The target was an anti-sigma factor antagonist.

Target sequence: MEGNILVIQVEEQRVDMVIARRFREMLAEQIKEHPRQIILDLTRASYFDSSALGALVAFLKDIRAYGGHLVLCNLSRSLLALLKLSKLDLLFDIKGSIEEAKSYMKSSVTG

Starting minibinder sequence: GSFYDFLDIPNGDDFEKFLKKNGLTAEQYAESVLVDLDLFKILSPEEKRLAIKDTAELYSGMFHSLPFSEKKINRMIRFGKRAMEENQ

Predicted structure:
């Protein structure tokens, strides 16, 4: 944990229906103490199906419900392309790197 | 505010209720979401039809936790990559 920012690294390269429930549960466990600022690092994750995207949206909703802020970073071109085609990219704050995500979160929160 | 804010749709059962309340099919909703995208301008008529159908099915799969064909995911990725290249 770096200051008040929780960085979660998704270790699975492929998040699909087979593991989507475990993925959702892992994410929920990571935020059980309601961290206010979360960076989800997707460097290793290059494939999401619909169930994985549903888990990701549910994660965003959980964070917003307690006043937290989520930023996604290090998306592969394939994952970014999928989000943009489906317009799901508009739901998330997306940055190119952990460093950019941290800078964004500090300027947004202190306002 | 946005008429199509996904954060106002609580879960999969409510997506069907949302569509019914607004008098939309899933494809009509997906079309309304996609029509303003720069991507839509560069797709052929057949590609537009596929993008709409794939997106509608993707949304349904997200909210109902249903499997969605990897072939369709890859097709959506191909369309999305083209748009990103055209906008660079």

All structures and binding outcomes described here were computed predictions, not measurements.

The first mutant carried Ser65Gly, and its predicted affinity stayed about level with that of the starting design, which served as the initial baseline. Ser65 sat in a binder loop and had no lasting contact with the target, while the glycine only grazed target Ser51. Glycine removes the hydroxyl group and gives the backbone more freedom, but neither effect seemed to matter much here. The baseline was left as it was.

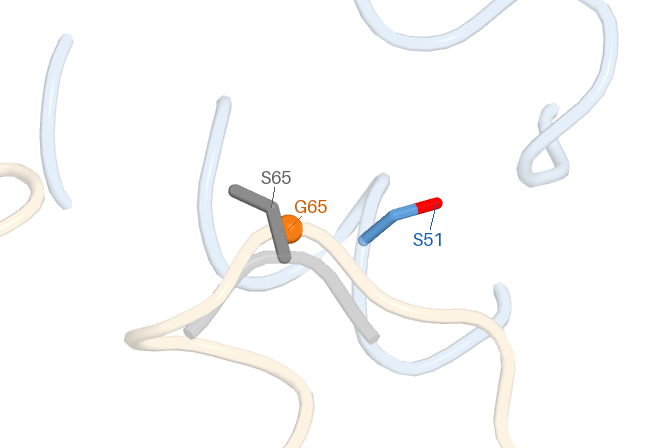
Binder mutation Ser65Gly near target Ser51, with the old side chain in gray, the new residue in orange and the target in blue. Throughout, dashed lines are the polar contacts of just the one model drawn; the text goes by what most predictions agree on, which may be fewer bonds.

Leu7Tyr and Glu85Leu modified the binder together, and its predicted affinity fell sharply. In binder helix 1, Leu7 had rested against target Lys61, whereas the tyrosine found no steady partner. Position 85, in helix 6, only brushed target Arg77 as either glutamate or leucine. The binder also shifted on the target: its Phe6 lost contact with target Leu88 and Leu91, and its Val33 lost a backbone hydrogen bond to target Lys87. The losses around helix 1 suggested that the larger ring fitted poorly, although neither mutation was tested alone. Both were dropped.

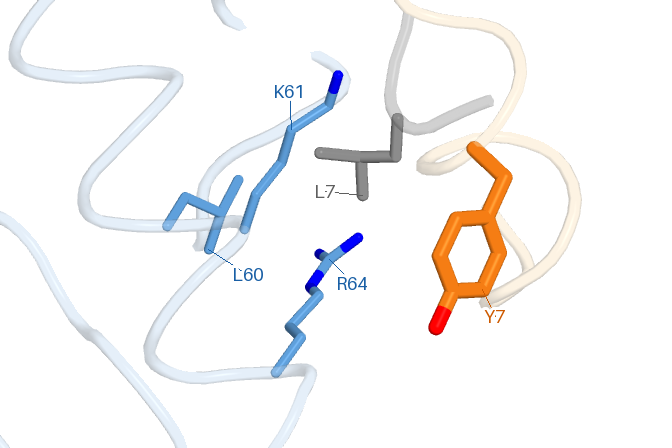
Binder mutation Leu7Tyr with target Leu60, Lys61 and Arg64.

For the mutant combining Glu70Ser and Ile77Met, the computed verdict was strongly destabilizing for binding. Both positions lay in binder helix 6, where Glu70 had formed a salt bridge with target Arg14 and leaned on target Tyr47, and Ile77 had lain against target Ser78. The mutant could not be placed reliably on the target, so its contacts were unknown. Serine lacks the charge and reach of glutamate, and methionine is more flexible than the branched isoleucine. Either difference could have contributed, and neither mutation was kept.

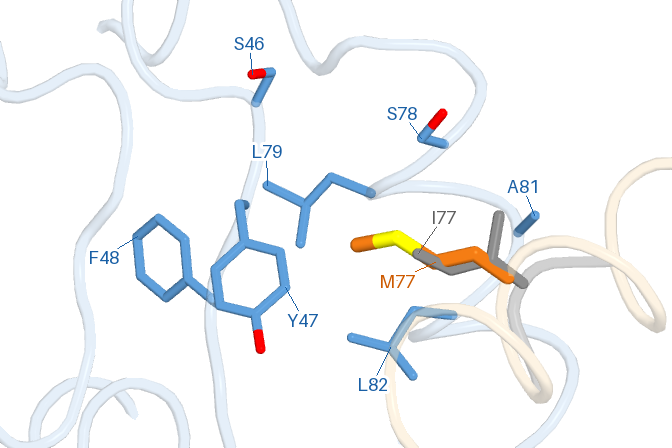
Binder mutation Ile77Met with target residues including Tyr47, Ser78, Ala81 and Leu82.

The predicted affinity of the mutant with Leu39Phe and Gly80Ala decreased greatly. Leu39, in binder helix 4, had packed against target Leu85, and Gly80, in helix 6, had lightly touched the same leucine and target Ala81. No dependable arrangement of the complex emerged after the change. Both mutations added bulk around one target side chain, which made crowding a plausible cause, but this pair alone could not show how the blame was shared. The baseline stood.

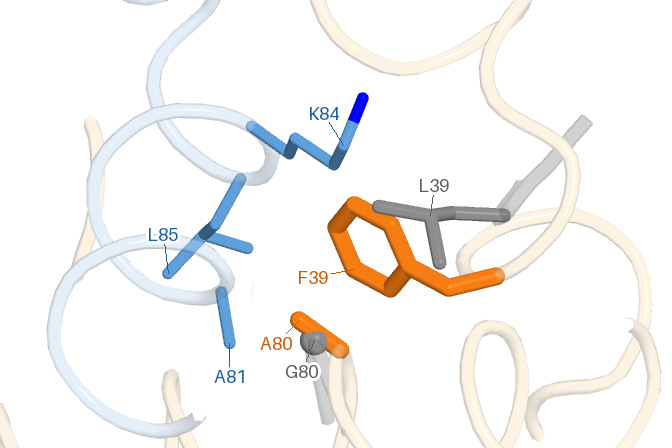
Binder mutations Leu39Phe and Gly80Ala with target Ala81, Lys84 and Leu85.

When Gly80Leu alone modified the binder, its modelled affinity dropped steeply. The glycine's faint contacts with target Ala81 and Leu85 gave way to a complex too uncertain to interpret. Leucine usually suits a helix better than glycine does, but a glycine facing a partner can allow a very close approach. The likely lesson was that position 80 was valuable for the room it left. Glycine was retained.

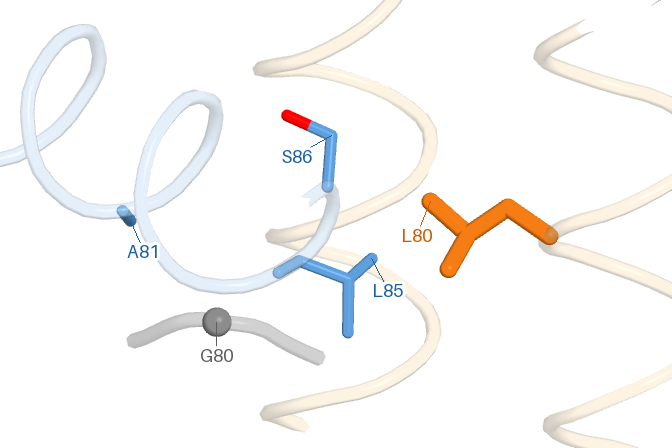
Binder mutation Gly80Leu, overlaid on the baseline pose, with target Ala81, Leu85 and Ser86.

The next mutant paired Leu58Tyr with Glu85Asp and was predicted to be highly destabilizing for binding. Leu58, in binder helix 5, had nestled against target Ser50 and Leu53, while binder Glu85 had hardly reached target Arg77. Neither new residue could be assigned contacts, because the binder's position was uncertain. Fitting a rigid, hydroxyl-bearing ring into a leucine's place seemed a greater disturbance than shortening a marginal acid, though the two effects were not separated. The pair was discarded.

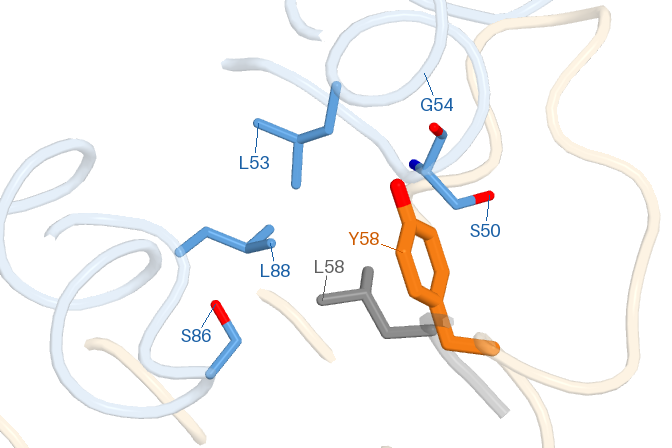
Binder mutation Leu58Tyr, overlaid on the baseline pose, with target Ser50, Leu53, Gly54, Ser86 and Leu88.

The Leu39Phe single mutant's predicted affinity decreased markedly. Where the binder's leucine had met target Leu85, the phenylalanine left no trustworthy bound structure. This mutation was therefore enough to cause a large loss without Gly80Ala, whose own effect remained unknown. Since leucine and phenylalanine are both hydrophobic, size or shape was the probable difficulty. Leu39 stayed in the baseline.

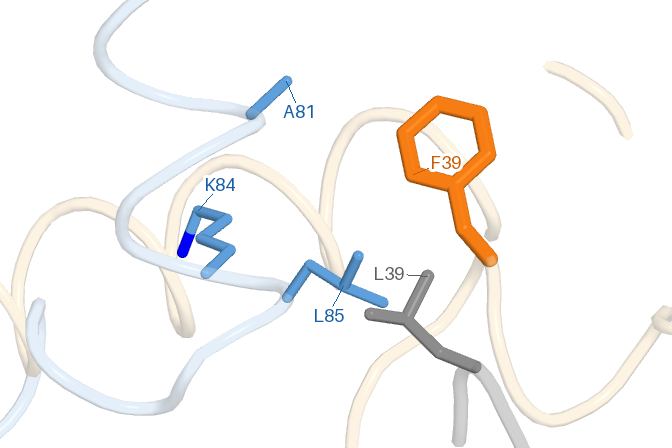
Binder mutation Leu39Phe, overlaid on the baseline pose, with target Ala81, Lys84 and Leu85.

With Glu70Phe introduced into the binder, the computed affinity fell far below the baseline. Phenylalanine could not replace the glutamate's salt bridge to target Arg14, and although it might in principle have stacked on target Tyr47, no convincing placement was found. Both mutants that removed this acid, one with a small polar residue and one with a large aromatic, had fared badly. That pointed to the negative charge as the useful feature, and Glu70 was kept.

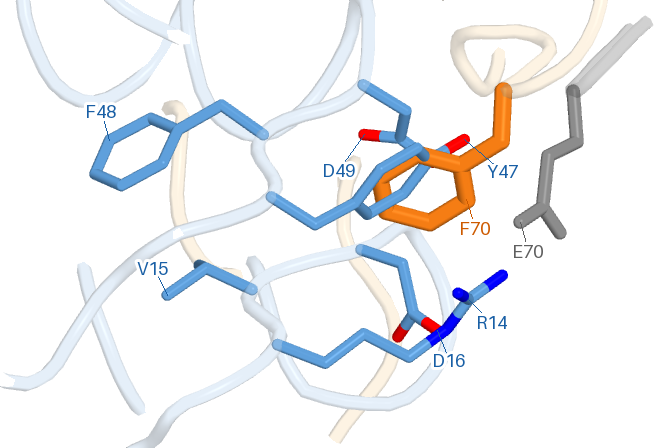
Binder mutation Glu70Phe, overlaid on the baseline pose, with target residues including Arg14, Tyr47 and Asp49.

For Pro10Asp together with Ser65Gly, the predicted verdict was stabilizing for binding. Pro10, in the loop after binder helix 1, had only skimmed target Lys61, but the aspartate formed a salt bridge with it. Binder Gly65 again grazed target Ser51, and binder Tyr4 gained a hydrogen bond to the backbone of target Leu90. Because Ser65Gly alone had been neutral, the gain most likely came from Pro10Asp, which set a carboxylate beside a positively charged side chain. This mutant became the baseline, carrying both mutations forward.

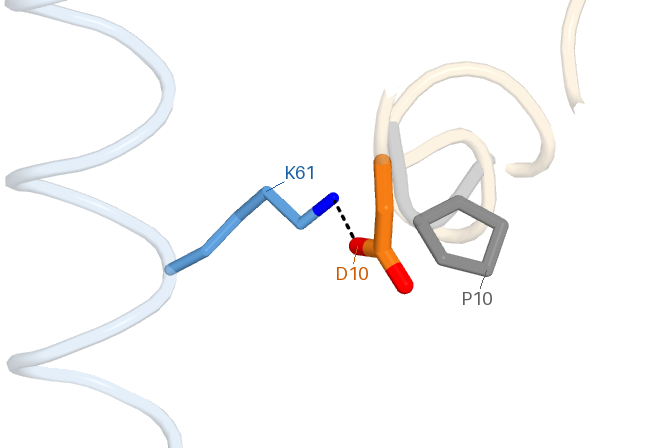
Binder mutation Pro10Asp with target Lys61.

The expected affinity of the mutant bearing Leu39Ile and Leu58Tyr decreased sharply from that new baseline. Binder Leu39 had contacted target Leu85, and binder Leu58 had contacted target Ser50 and Leu53, but the mutant had no well-defined position on the target. Tyrosine at position 58 had now appeared in two poor mutants, which strengthened the suspicion against it. Still, isoleucine branches closer to the backbone than leucine and could have disturbed helix 4 as well. Neither mutation was adopted.

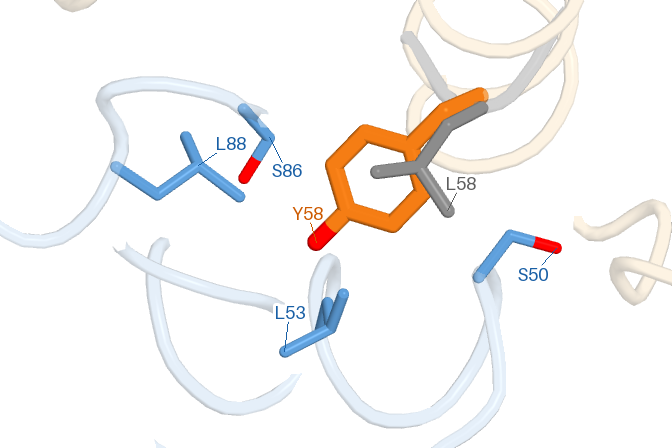
Binder mutation Leu58Tyr, overlaid on the baseline pose, with target Ser50, Leu53, Ser86 and Leu88.

The binder was then modified through Leu58Gln and Phe68Thr, and its predicted affinity plunged. Both original residues had pressed against target Ser50. Binder Leu58 had also met target Leu53, and the binder's loop residue Phe68 had made a backbone hydrogen bond to that serine. The new complex was too uncertain to show what survived. More polar side chains may have weakened the nonpolar packing around this part of the target, with each mutation's share unresolved. The baseline did not change.

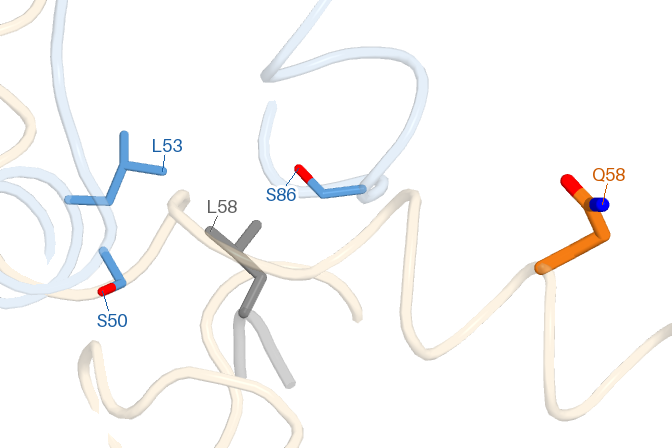
Binder mutation Leu58Gln, overlaid on the baseline pose, with target Ser50, Leu53 and Ser86.

A mutant with Met76Arg and Lys81Phe was computed to be severely destabilizing for binding. In binder helix 6, Met76 had covered target Leu82 and Leu85. Binder Lys81 had lain along target Arg77, Ser78 and Ala81 and hydrogen-bonded to the serine, despite sitting near the arginine's like charge. No reliable contacts could be read for the replacements. Arginine may have brought a charge onto a hydrophobic patch, while phenylalanine would have removed the repulsion at the cost of a side-chain hydrogen bond donor. Both were set aside.

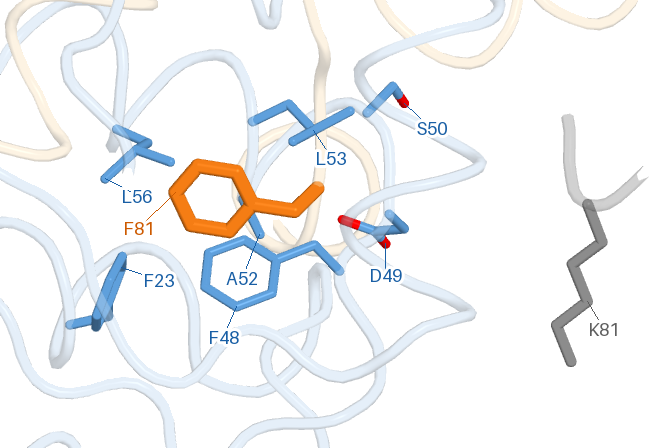
Binder mutation Lys81Phe, overlaid on the baseline pose, with target residues including Phe48, Asp49, Ser50 and Leu53.

The predicted affinity of the mutant with Phe3Ile and Val33Ile increased. In binder helix 1, Phe3 had packed against target Lys87, Leu88 and Leu91, and isoleucine kept those partners while also reaching target Leu90. In binder helix 3, Ile33 preserved the valine's packing and backbone hydrogen bond with target Lys87. Elsewhere, binder Leu7 gave up a backbone hydrogen bond to target Lys61 and settled against target Arg64. A better fit to the target's leucine cluster was a reasonable explanation, but neither mutation could be credited separately. Both entered the baseline.

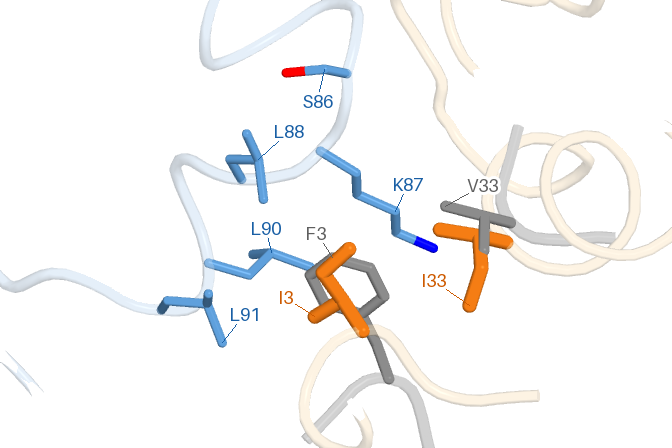
Binder mutations Phe3Ile and Val33Ile with target Ser86, Lys87, Leu88, Leu90 and Leu91.

Once Leu58Ala was made in the binder, the modelled affinity fell a long way. Trimming the side chain that had met target Ser50 and Leu53 down to a methyl group left no credible bound arrangement. Here position 58 was tested on its own. Taken with the tyrosine and glutamine mutants, the result suggested that the site needed both the volume and the nonpolar character of leucine, which was retained.

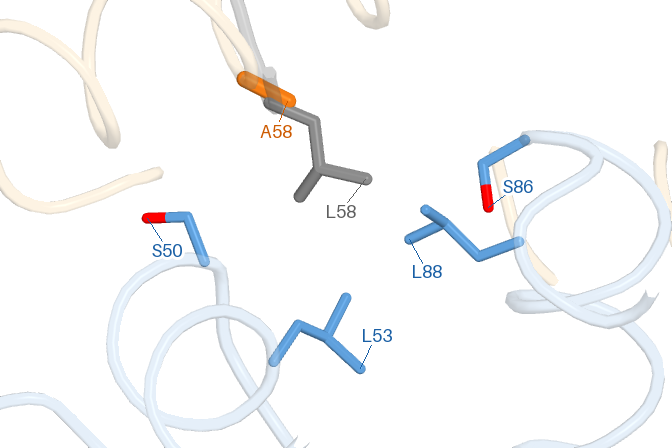
Binder mutation Leu58Ala, overlaid on the baseline pose, with target Ser50, Leu53, Ser86 and Leu88.

For Leu37Ser, the computed verdict was stabilizing for binding. In the baseline, this binder loop leucine had made only glancing contact with target Lys84 and Leu85, whereas the serine sat against target Lys87. Binder Tyr59 also gained contact with target Leu88, while binder Phe79 lost its packing on target Leu85. A small polar residue may have suited a loop flanked by target lysines. However, leucine had also reached Lys87 in the starting design, so the contacts did not fully explain the gain. Ser37 joined the baseline.

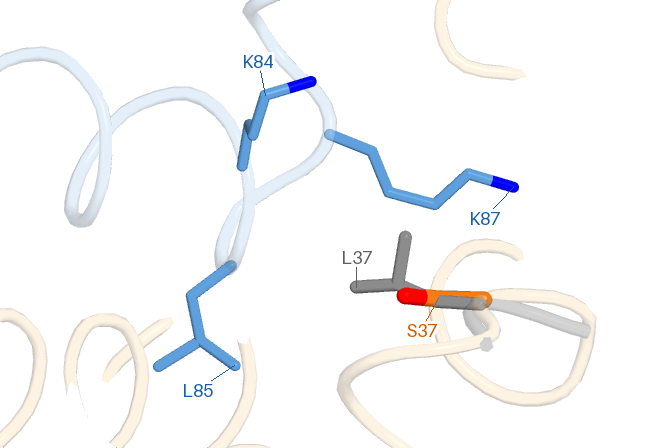
Binder mutation Leu37Ser with target Lys84, Leu85 and Lys87.

The Glu85Arg mutant's predicted affinity was roughly maintained. Glu85, in binder helix 6, had by this stage formed a salt bridge with target Arg77, and the mutation put a positive charge near that arginine instead. These contacts would have suggested a loss, so they did not account for the result. Perhaps the pair was exposed enough for water to screen the charges. The baseline kept its glutamate.

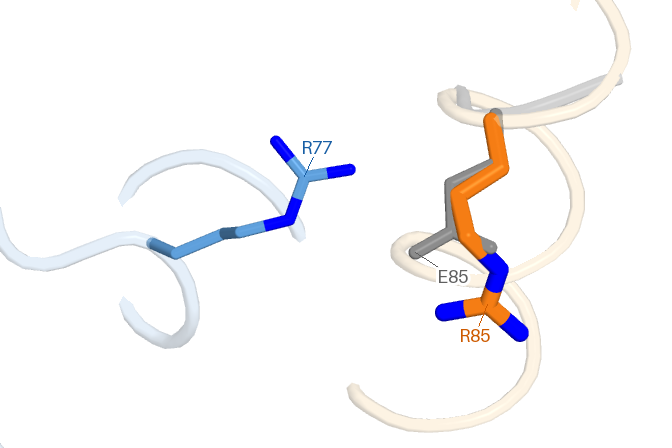
Binder mutation Glu85Arg with target Arg77.

The best design overall carried Phe3Ile, Pro10Asp, Val33Ile, Leu37Ser and Ser65Gly. It was predicted to bind far better than the starting design, and its interface was modelled with confidence.

Final sequence: GSIYDFLDIDNGDDFEKFLKKNGLTAEQYAESILVDSDLFKILSPEEKRLAIKDTAELYSGMFHGLPFSEKKINRMIRFGKRAMEENQ

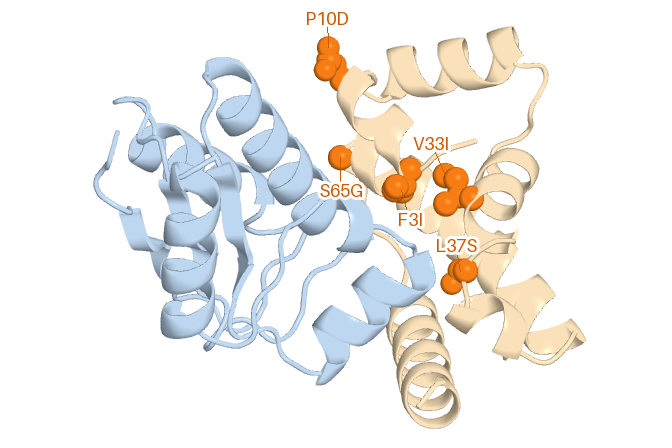
The whole final complex, with the target in pale blue, the binder in pale orange and the side chains that differ from the start as orange spheres.

The predictions favored a binder that covered the target's hydrophobic surfaces with closely fitting nonpolar side chains. In the best design, binder Leu58 and Met62 met the target helix around Ser50 and Leu53, and binder Ile73 and Met76 covered the patch at target Leu82 and Leu85. Binder Ile3, Tyr4 and Phe6 engaged the cluster of target Leu88, Leu90 and Leu91, with binder Ile33 on neighboring target Lys87. Single mutations gave the clearest support to leucine at binder positions 39 and 58 and glycine at 80, while several other contacts were never varied.

Among polar residues, the predictions favored acids at binder positions 10 and 70, facing target Lys61 and Arg14 respectively, and a small serine at 37. Binder positions 65 and 85 tolerated the single mutations tried. The changes to avoid were an aromatic ring at 39 or 70, a bulky side chain at 80 and a shortened one at 58. Paired mutations also cautioned, less directly, against tyrosine at 7, tyrosine or glutamine at 58, and a charged residue at 76, where the target presented leucines.